# Side-chain swaps in a minibinder against a DUF5069 protein

## The starting design

The starting design is a helical minibinder of 67 residues, set against a DUF5069 domain-containing protein from Opitutaceae. All structures and outcomes here are computed predictions, and real binding may differ.

Target: MPAIPGLRSPHATVDRLVYVGRMFDKIRLHARGELPADYQAALGKGLDARACTFLRIDYAALRARVLDGGTDTDVLAWAFATGGDRSDNDCMIWSRFLQKLAWRDDRSAFLRARVAEQGLEGRGIETFFDLIEIDEGRPIGGPDA

Starting binder: MSELERLVAKVYPDFSAETRRRMIREFGLEDDPEARRLLRETAEAKASGSSSRPSLMKALWRSMFGV

This is the structural model for those sequences.
Amino acid sequence: MPAIPGLRSPHATVDRLVYVGRMFDKIRLHARGELPADYQAALGKGLDARACTFLRIDYAALRARVLDGGTDTDVLAWAFATGGDRSDNDCMIWSRFLQKLAWRDDRSAFLRARVAEQGLEGRGIETFFDLIEIDEGRPIGGPDA
Amino acid sequence: MSELERLVAKVYPDFSAETRRRMIREFGLEDDPEARRLLRETAEAKASGSSSRPSLMKALWRSMFGV
Repeated sequence: MPAIPGLRSPHATVDRLVYVGRMFDKIRLHARGELPADYQAALGKGLDARACTFLRIDYAALRARVLDGGTDTDVLAWAFATGGDRSDNDCMIWSRFLQKLAWRDDRSAFLRARVAEQGLEGRGIETFFDLIEIDEGRPIGGPDA
Repeated sequence: MSELERLVAKVYPDFSAETRRRMIREFGLEDDPEARRLLRETAEAKASGSSSRPSLMKALWRSMFGV
């Protein structure tokens, strides 16, 4: 599937957090009628839900705040004020956890099933994020790979 | 054993019982009639040897990750 203009990699950061920029992008694209239907089923679910659980906020409230405007940093400041602040260490740990989902864990079987369905064995796909990157035409293996 | 567990076992015979239950929980299959319908169709297609069926994991993947 080709890259969607305006939709960041899940690895992209806002402040200290991966993924949340992509979540904000999906909200904005959806509000403008620019989010493909295939992406709409995940709104507020899966990784969006994990991010909201980490931030201790409701997805609907986050959606409303994103659409009220301001920068990504403004939205995150609101999120931390609403759900409580998190240390730099907590943010780093959560980000690294998300980047490694399905690596040798209780979700690996789901990843392997999906990789097999796409015929992508041998591509070095080890995490959910790897498969998102491959599907959207971005390299995997980290910044110096 | 629930109907969902039997269907998952049919589609993914190599999943352990714990993995099957995790799939049901993780993808919210008890509360998603469309996902349940896809699971049944996939299980039926697999049983009949049907050559062309939408991938269940692809549909669940999109539901979870938007891709």

The binder sits mainly on its helices 2 and 4. Its Phe15, Met23 and Phe27 gather around target Phe110, while its Arg22 and Glu26 form salt bridges with target Asp106 and Arg107. On helix 4, Trp61 and Phe65 rest against target Phe128, and Arg62 pairs with target Asp38. Each variant is compared with the working design, the best one so far.

## Variant 1: M23F

M23F, in binder helix 2, leaves the ranking about level. The ring meets target Phe110 just as methionine does, while binder Trp61 loses touch with target Leu111. The working design is unchanged.

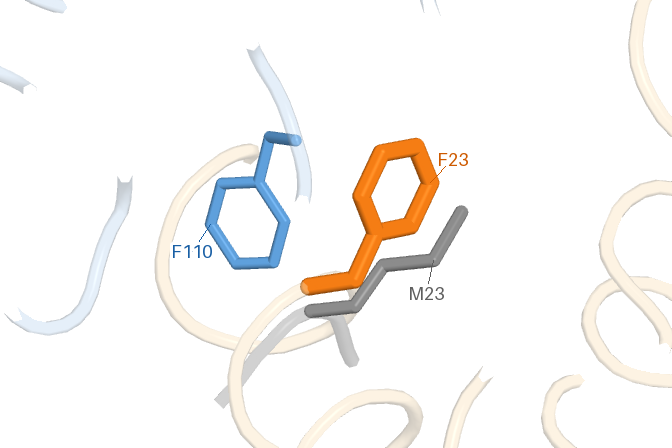
M23F beside target Phe110, with the old side chain in gray, the new in orange and the target in blue. Only one of the repeated predictions is pictured each time, with dashes for its possible hydrogen bonds; the discussion ignores those that don't recur across predictions.

## Variant 2: F65L

F65L, in helix 4, ranks far higher. Leucine keeps the contact with target Phe128, and its backbone now hydrogen-bonds to that of target Leu47. Binder Phe27 also reaches Phe128, and binder Asp32 and Ser63 engage target Lys45, although some contacts go, including the salt bridge to target Asp106. The smaller side chain may let the helix seat more closely. F65L is carried forward.

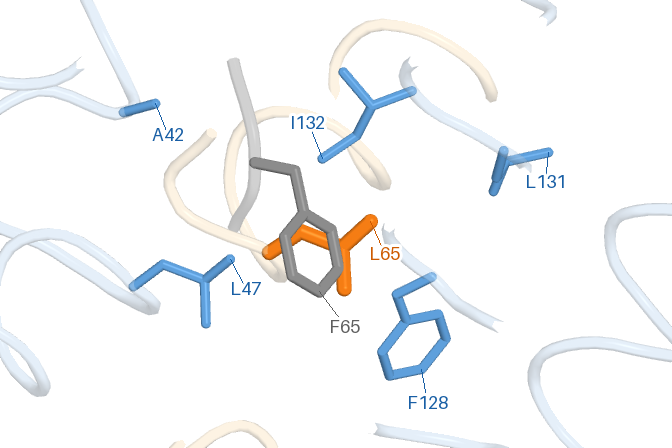
F65L among target Ala42, Leu47, Phe128, Leu131 and Ile132.

## Variant 3: V67S

At the binder's C-terminus, V67S is predicted to boost binding. Serine gives up valine's contact with target Leu47 but still touches target Ile132 and keeps the backbone hydrogen bond to target Arg22. Binder Tyr12 parts from target Glu117. These losses do not explain the gain, though a small polar residue may suit the chain end. V67S joins the working design.

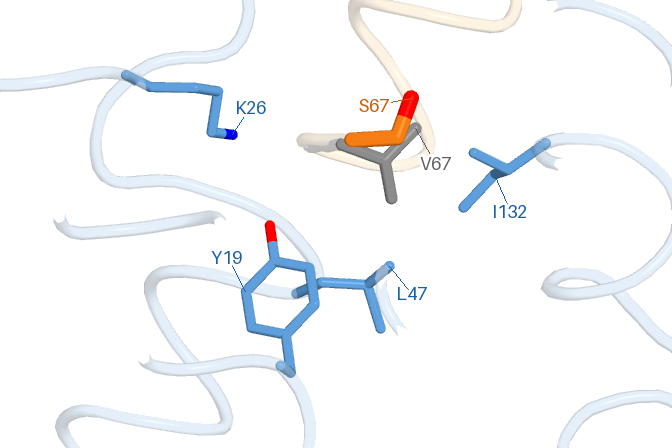
V67S with target Tyr19, Lys26, Leu47 and Ile132.

## Variant 4: R62Q

R62Q, in helix 4, makes a far poorer predicted binder. Arginine lies against target Tyr39 and forms salt bridges with target Asp38 and Asp135. With glutamine, the binder cannot be placed reliably. A shorter, neutral side chain probably fails to link these acids.

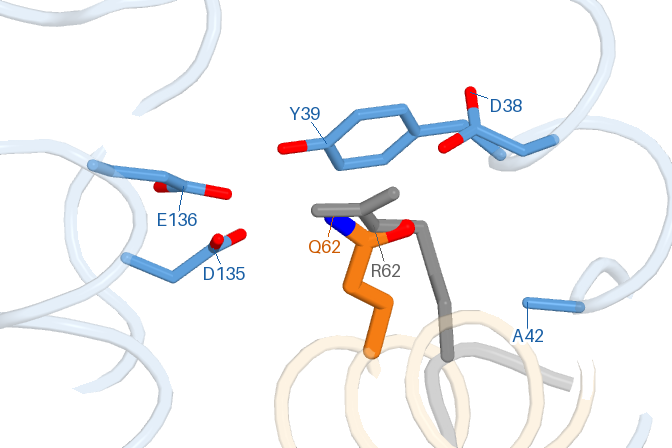
R62Q laid onto the earlier pose, near target Asp38, Tyr39 and Asp135.

## Variant 5: S67L

S67L ranks far lower. The terminal residue keeps its contacts with target Arg22 and Ile132. Elsewhere, hydrogen bonds form to target Glu117 and Tyr39, but binder Glu26 and Phe27 come away from target Phe110 and Phe128, respectively. Bulk at the terminus may shift how the binder sits.

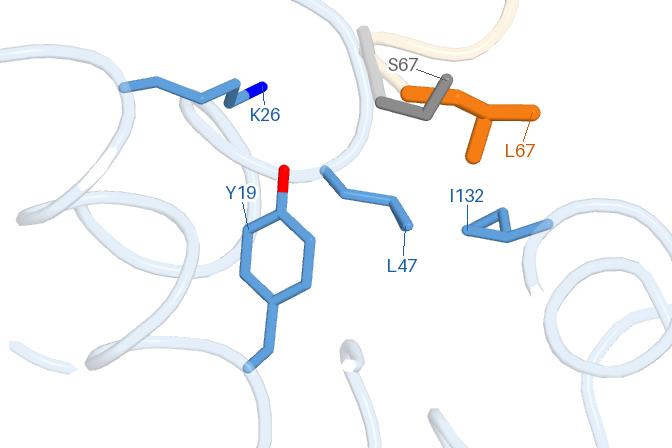
S67L with target Tyr19, Lys26, Leu47 and Ile132.

## Variant 6: D32E+M57W

Together, D32E+M57W are predicted to diminish binding sharply. Binder Asp32, in a loop, forms a salt bridge with target Lys45, which the longer glutamate only grazes. On helix 4, Trp57 trades methionine's packing against target Arg114 for a backbone hydrogen bond. Binder Arg62 also loses its bridge to target Asp38. Either swap could be responsible.

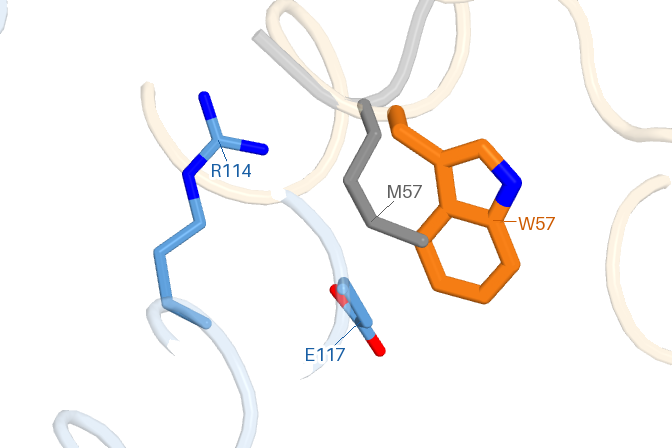
M57W beside target Arg114 and Glu117.

## Variant 7: M23F

M23F, now made alongside Leu65 and Ser67, ranks higher. Binder position 23 still contacts target Phe110, and binder Arg62 gains a hydrogen bond to target Tyr39. The same swap was neutral in the starting design, so the intervening changes may have created a better setting for ring-to-ring packing. The working design takes Phe23.

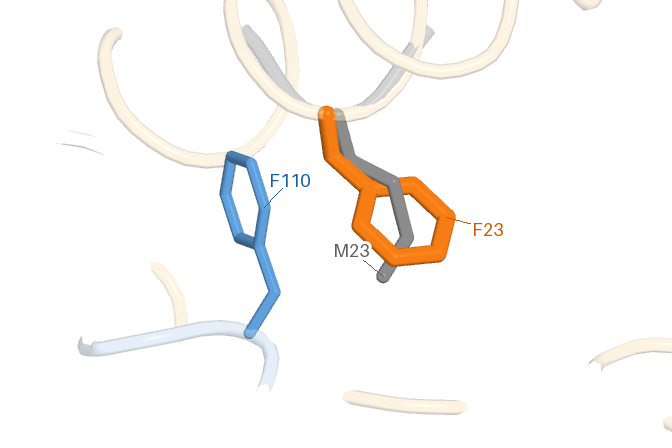
M23F next to target Phe110.

## Variant 8: T19M+R62P

The pair T19M+R62P ranks far lower. In the working design, Thr19 on helix 2 touches target Phe110 and Arg62 pairs with target Asp135; the variant has no dependable pose. Proline removes the charge and tends to break helices, making it the likelier cause, but neither swap is tested alone.

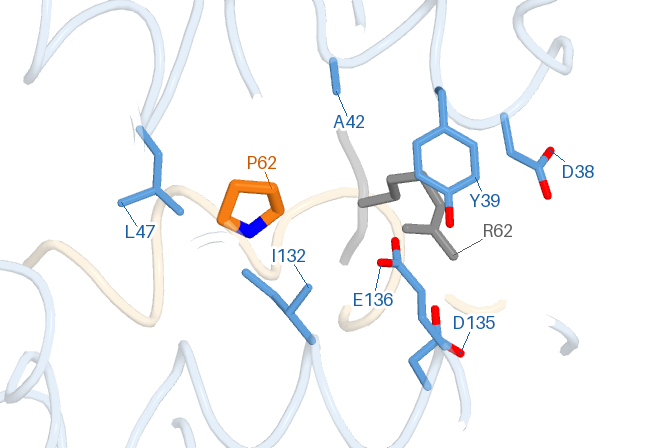
R62P overlaid on the earlier pose, with target Asp38, Tyr39 and Asp135.

## Variant 9: E34K+K58A

E34K+K58A gives a much poorer predicted binder. On helix 3, Lys34 does not maintain glutamate's contact with target Ala41. On helix 4, Ala58 loses lysine's contact with target Met1 and its salt bridge to target Asp135. Removing that charge may hurt, as may adding a positive one near target Lys45, and the effects cannot be separated.

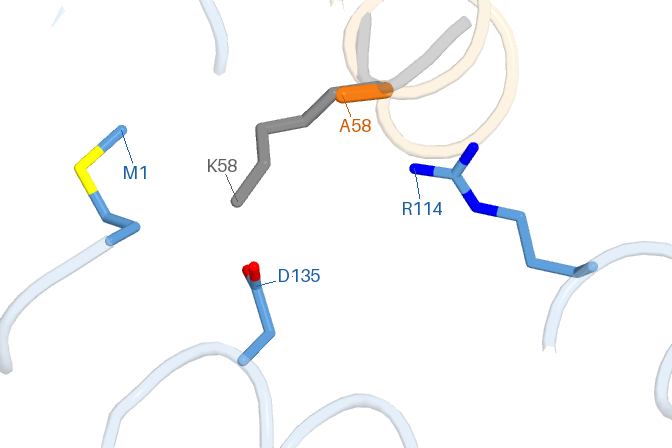
K58A with target Met1, Arg114 and Asp135.

## Variant 10: E34W

E34W is predicted to diminish binding greatly. Tryptophan still touches target Ala41, and binder Ala59 reaches target Asp38, but packing is lost at target Arg107, Phe128 and Lys45. Such scattered losses suggest that the large ring nudges the binder out of position.

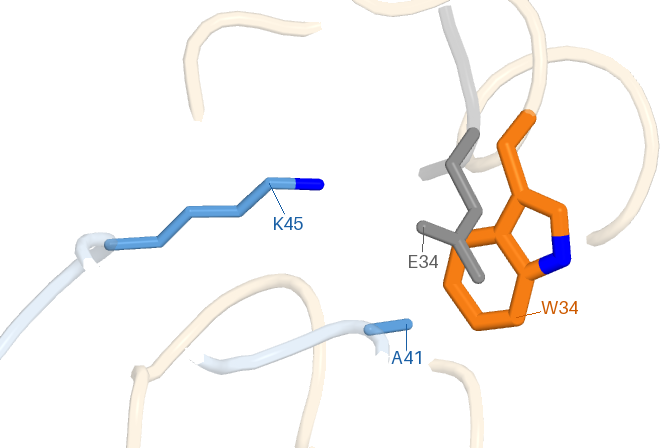
E34W near target Ala41 and Lys45.

## Variant 11: T19L+E26L

T19L+E26L, both in helix 2, yields a better predicted binder. Leu19 keeps threonine's contact with target Phe110 and adds target Ala109. Leu26 gives up glutamate's salt bridges to target Arg50 and Arg107, yet lies against target Asp106, Arg107 and Phe110. More nonpolar cover around Phe110 plausibly outweighs the lost charge pairs. Both swaps are kept, and neither can be credited alone.

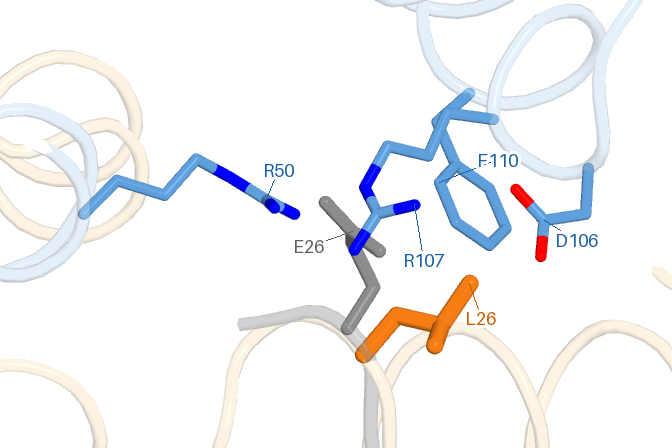
E26L among target Arg50, Asp106, Arg107 and Phe110.

## Variant 12: F27L

With F27L in helix 2, the design ranks far lower. Binder Phe27 spans target Phe110 and Phe128, whereas leucine merely brushes Phe110. Being hydrophobic is apparently not enough here without the ring's reach and flat face.

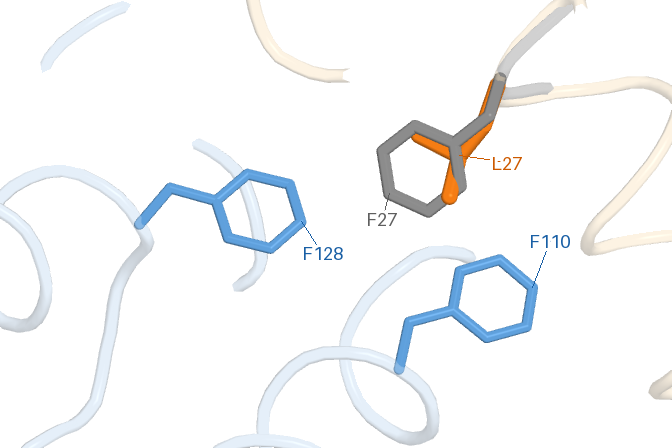
F27L with target Phe110 and Phe128.

## Variant 13: R53Y

R53Y, in helix 4, makes little difference to predicted binding. Arginine has no lasting target contact, and tyrosine only skims target Glu117. Binder Ser63 picks up contacts with target Ala41, to no evident benefit. Arg53 stays.

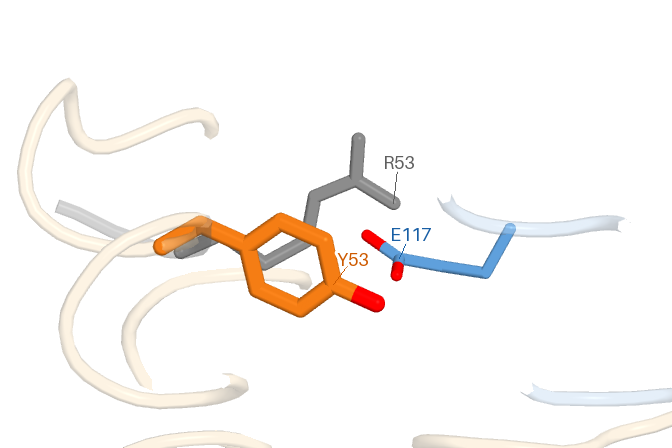
R53Y near target Glu117.

## Variant 14: T42S

The ranking holds steady with T42S. Neither side chain at this helix 3 position consistently touches the target, so losing a methyl group probably matters little. The swap is not kept.

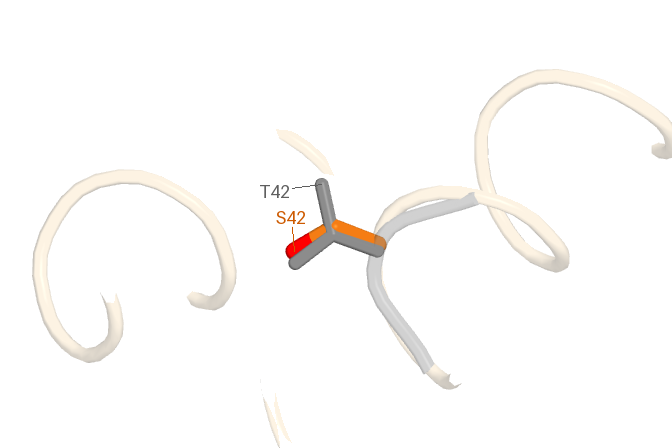
T42S, with no target residue close enough to show.

## Variant 15: A59R

A59R, in helix 4, ranks about the same. Alanine hardly reaches target Asp38, while arginine forms a salt bridge with it. The bridge may add little because binder Arg62 already pairs with that acid. Ala59 remains.

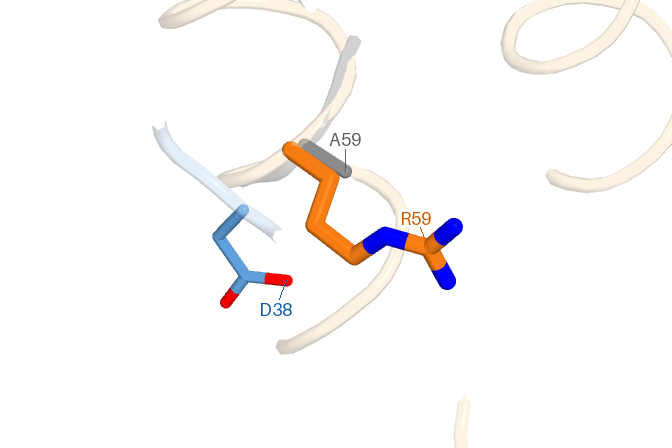
A59R beside target Asp38.

## Variant 16: A35T+A59I

Predicted binding is essentially unchanged by A35T+A59I. Position 35, in helix 3, stays at the fringe of target Lys45, and Ile59 makes fuller contact with target Asp38. Binder Ser63 replaces Glu34 against target Ala41, and binder Leu26 leaves target Phe110. Gains and losses may cancel, and neither swap is retained.

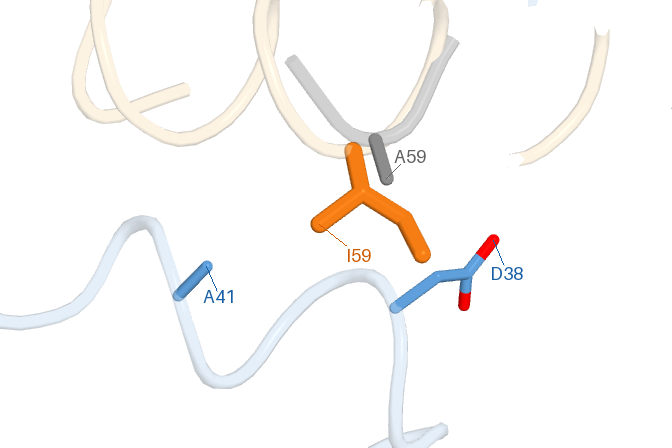
A59I with target Asp38 and Ala41.

## Variant 17: R62F

R62F ranks far lower. Arginine's salt bridges to target Asp38 and Asp135 are impossible for phenylalanine, and no trustworthy pose emerges. As with glutamine and proline, the result suggests that this site needs a long, positively charged side chain.

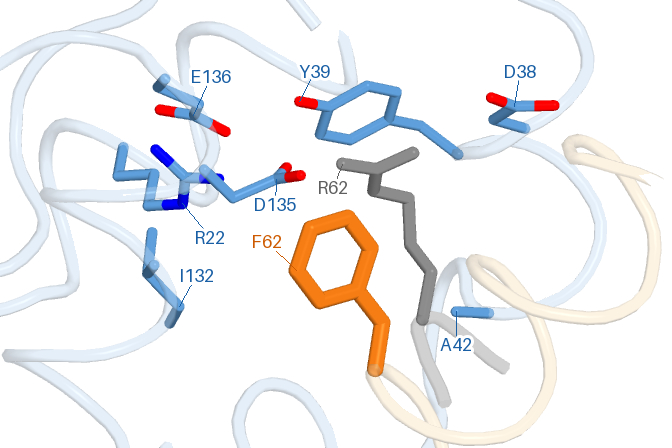
R62F among target Asp38, Tyr39, Ile132 and Asp135.

## Variant 18: R22K

R22K, in binder helix 2, ranks on a par with the working design. Lysine still touches target Phe110 but loses arginine's packing and hydrogen bond at target Asp106, and binder Leu26 slips off Phe110. Those contacts seem dispensable here. The binder keeps Arg22.

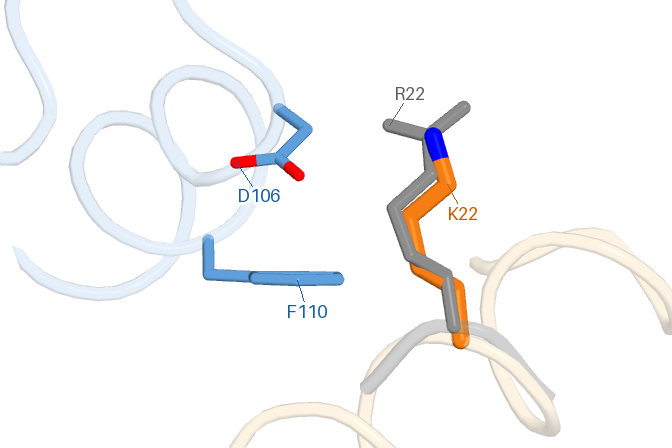
R22K beside target Asp106 and Phe110.

## The final design

The best design carries T19L+M23F+E26L+F65L+V67S. It ranks far higher than the start, and its interface is predicted with confidence.

Final binder: MSELERLVAKVYPDFSAELRRRFIRLFGLEDDPEARRLLRETAEAKASGSSSRPSLMKALWRSMLGS

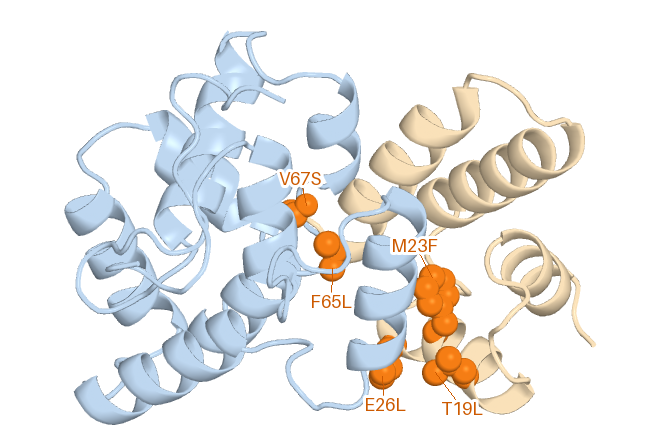
The final complex, with the target in pale blue, the binder in pale orange and side chains that differ from the start as orange spheres.

## What this target wants from a binder

The predictions favor nonpolar cover over target Phe110 and Phe128. Binder Phe15, Leu19, Phe23 and Leu26 surround Phe110, while binder Phe27 and Trp61 reach both rings. Position 27 does much better with phenylalanine than leucine, and position 65 prefers the reverse.

They also favor positive charge facing target Asp38 and Asp135. Binder Arg62 bridges both, and every variant replacing it loses a reliable pose. Binder Lys58 and Asp32, paired with target Asp135 and Lys45, look worth keeping, although each was changed only in a double swap.

At the binder's C-terminus, the backbone of residues 65 to 67 hydrogen-bonds to the target, and a small polar serine is preferred at 67. The swaps to avoid are those that remove the charge at binder position 62, remove the ring at 27, or add bulk at 34 or 67. Those tried at binder positions 22, 35, 42, 53 and 59 offer no clear predicted gain.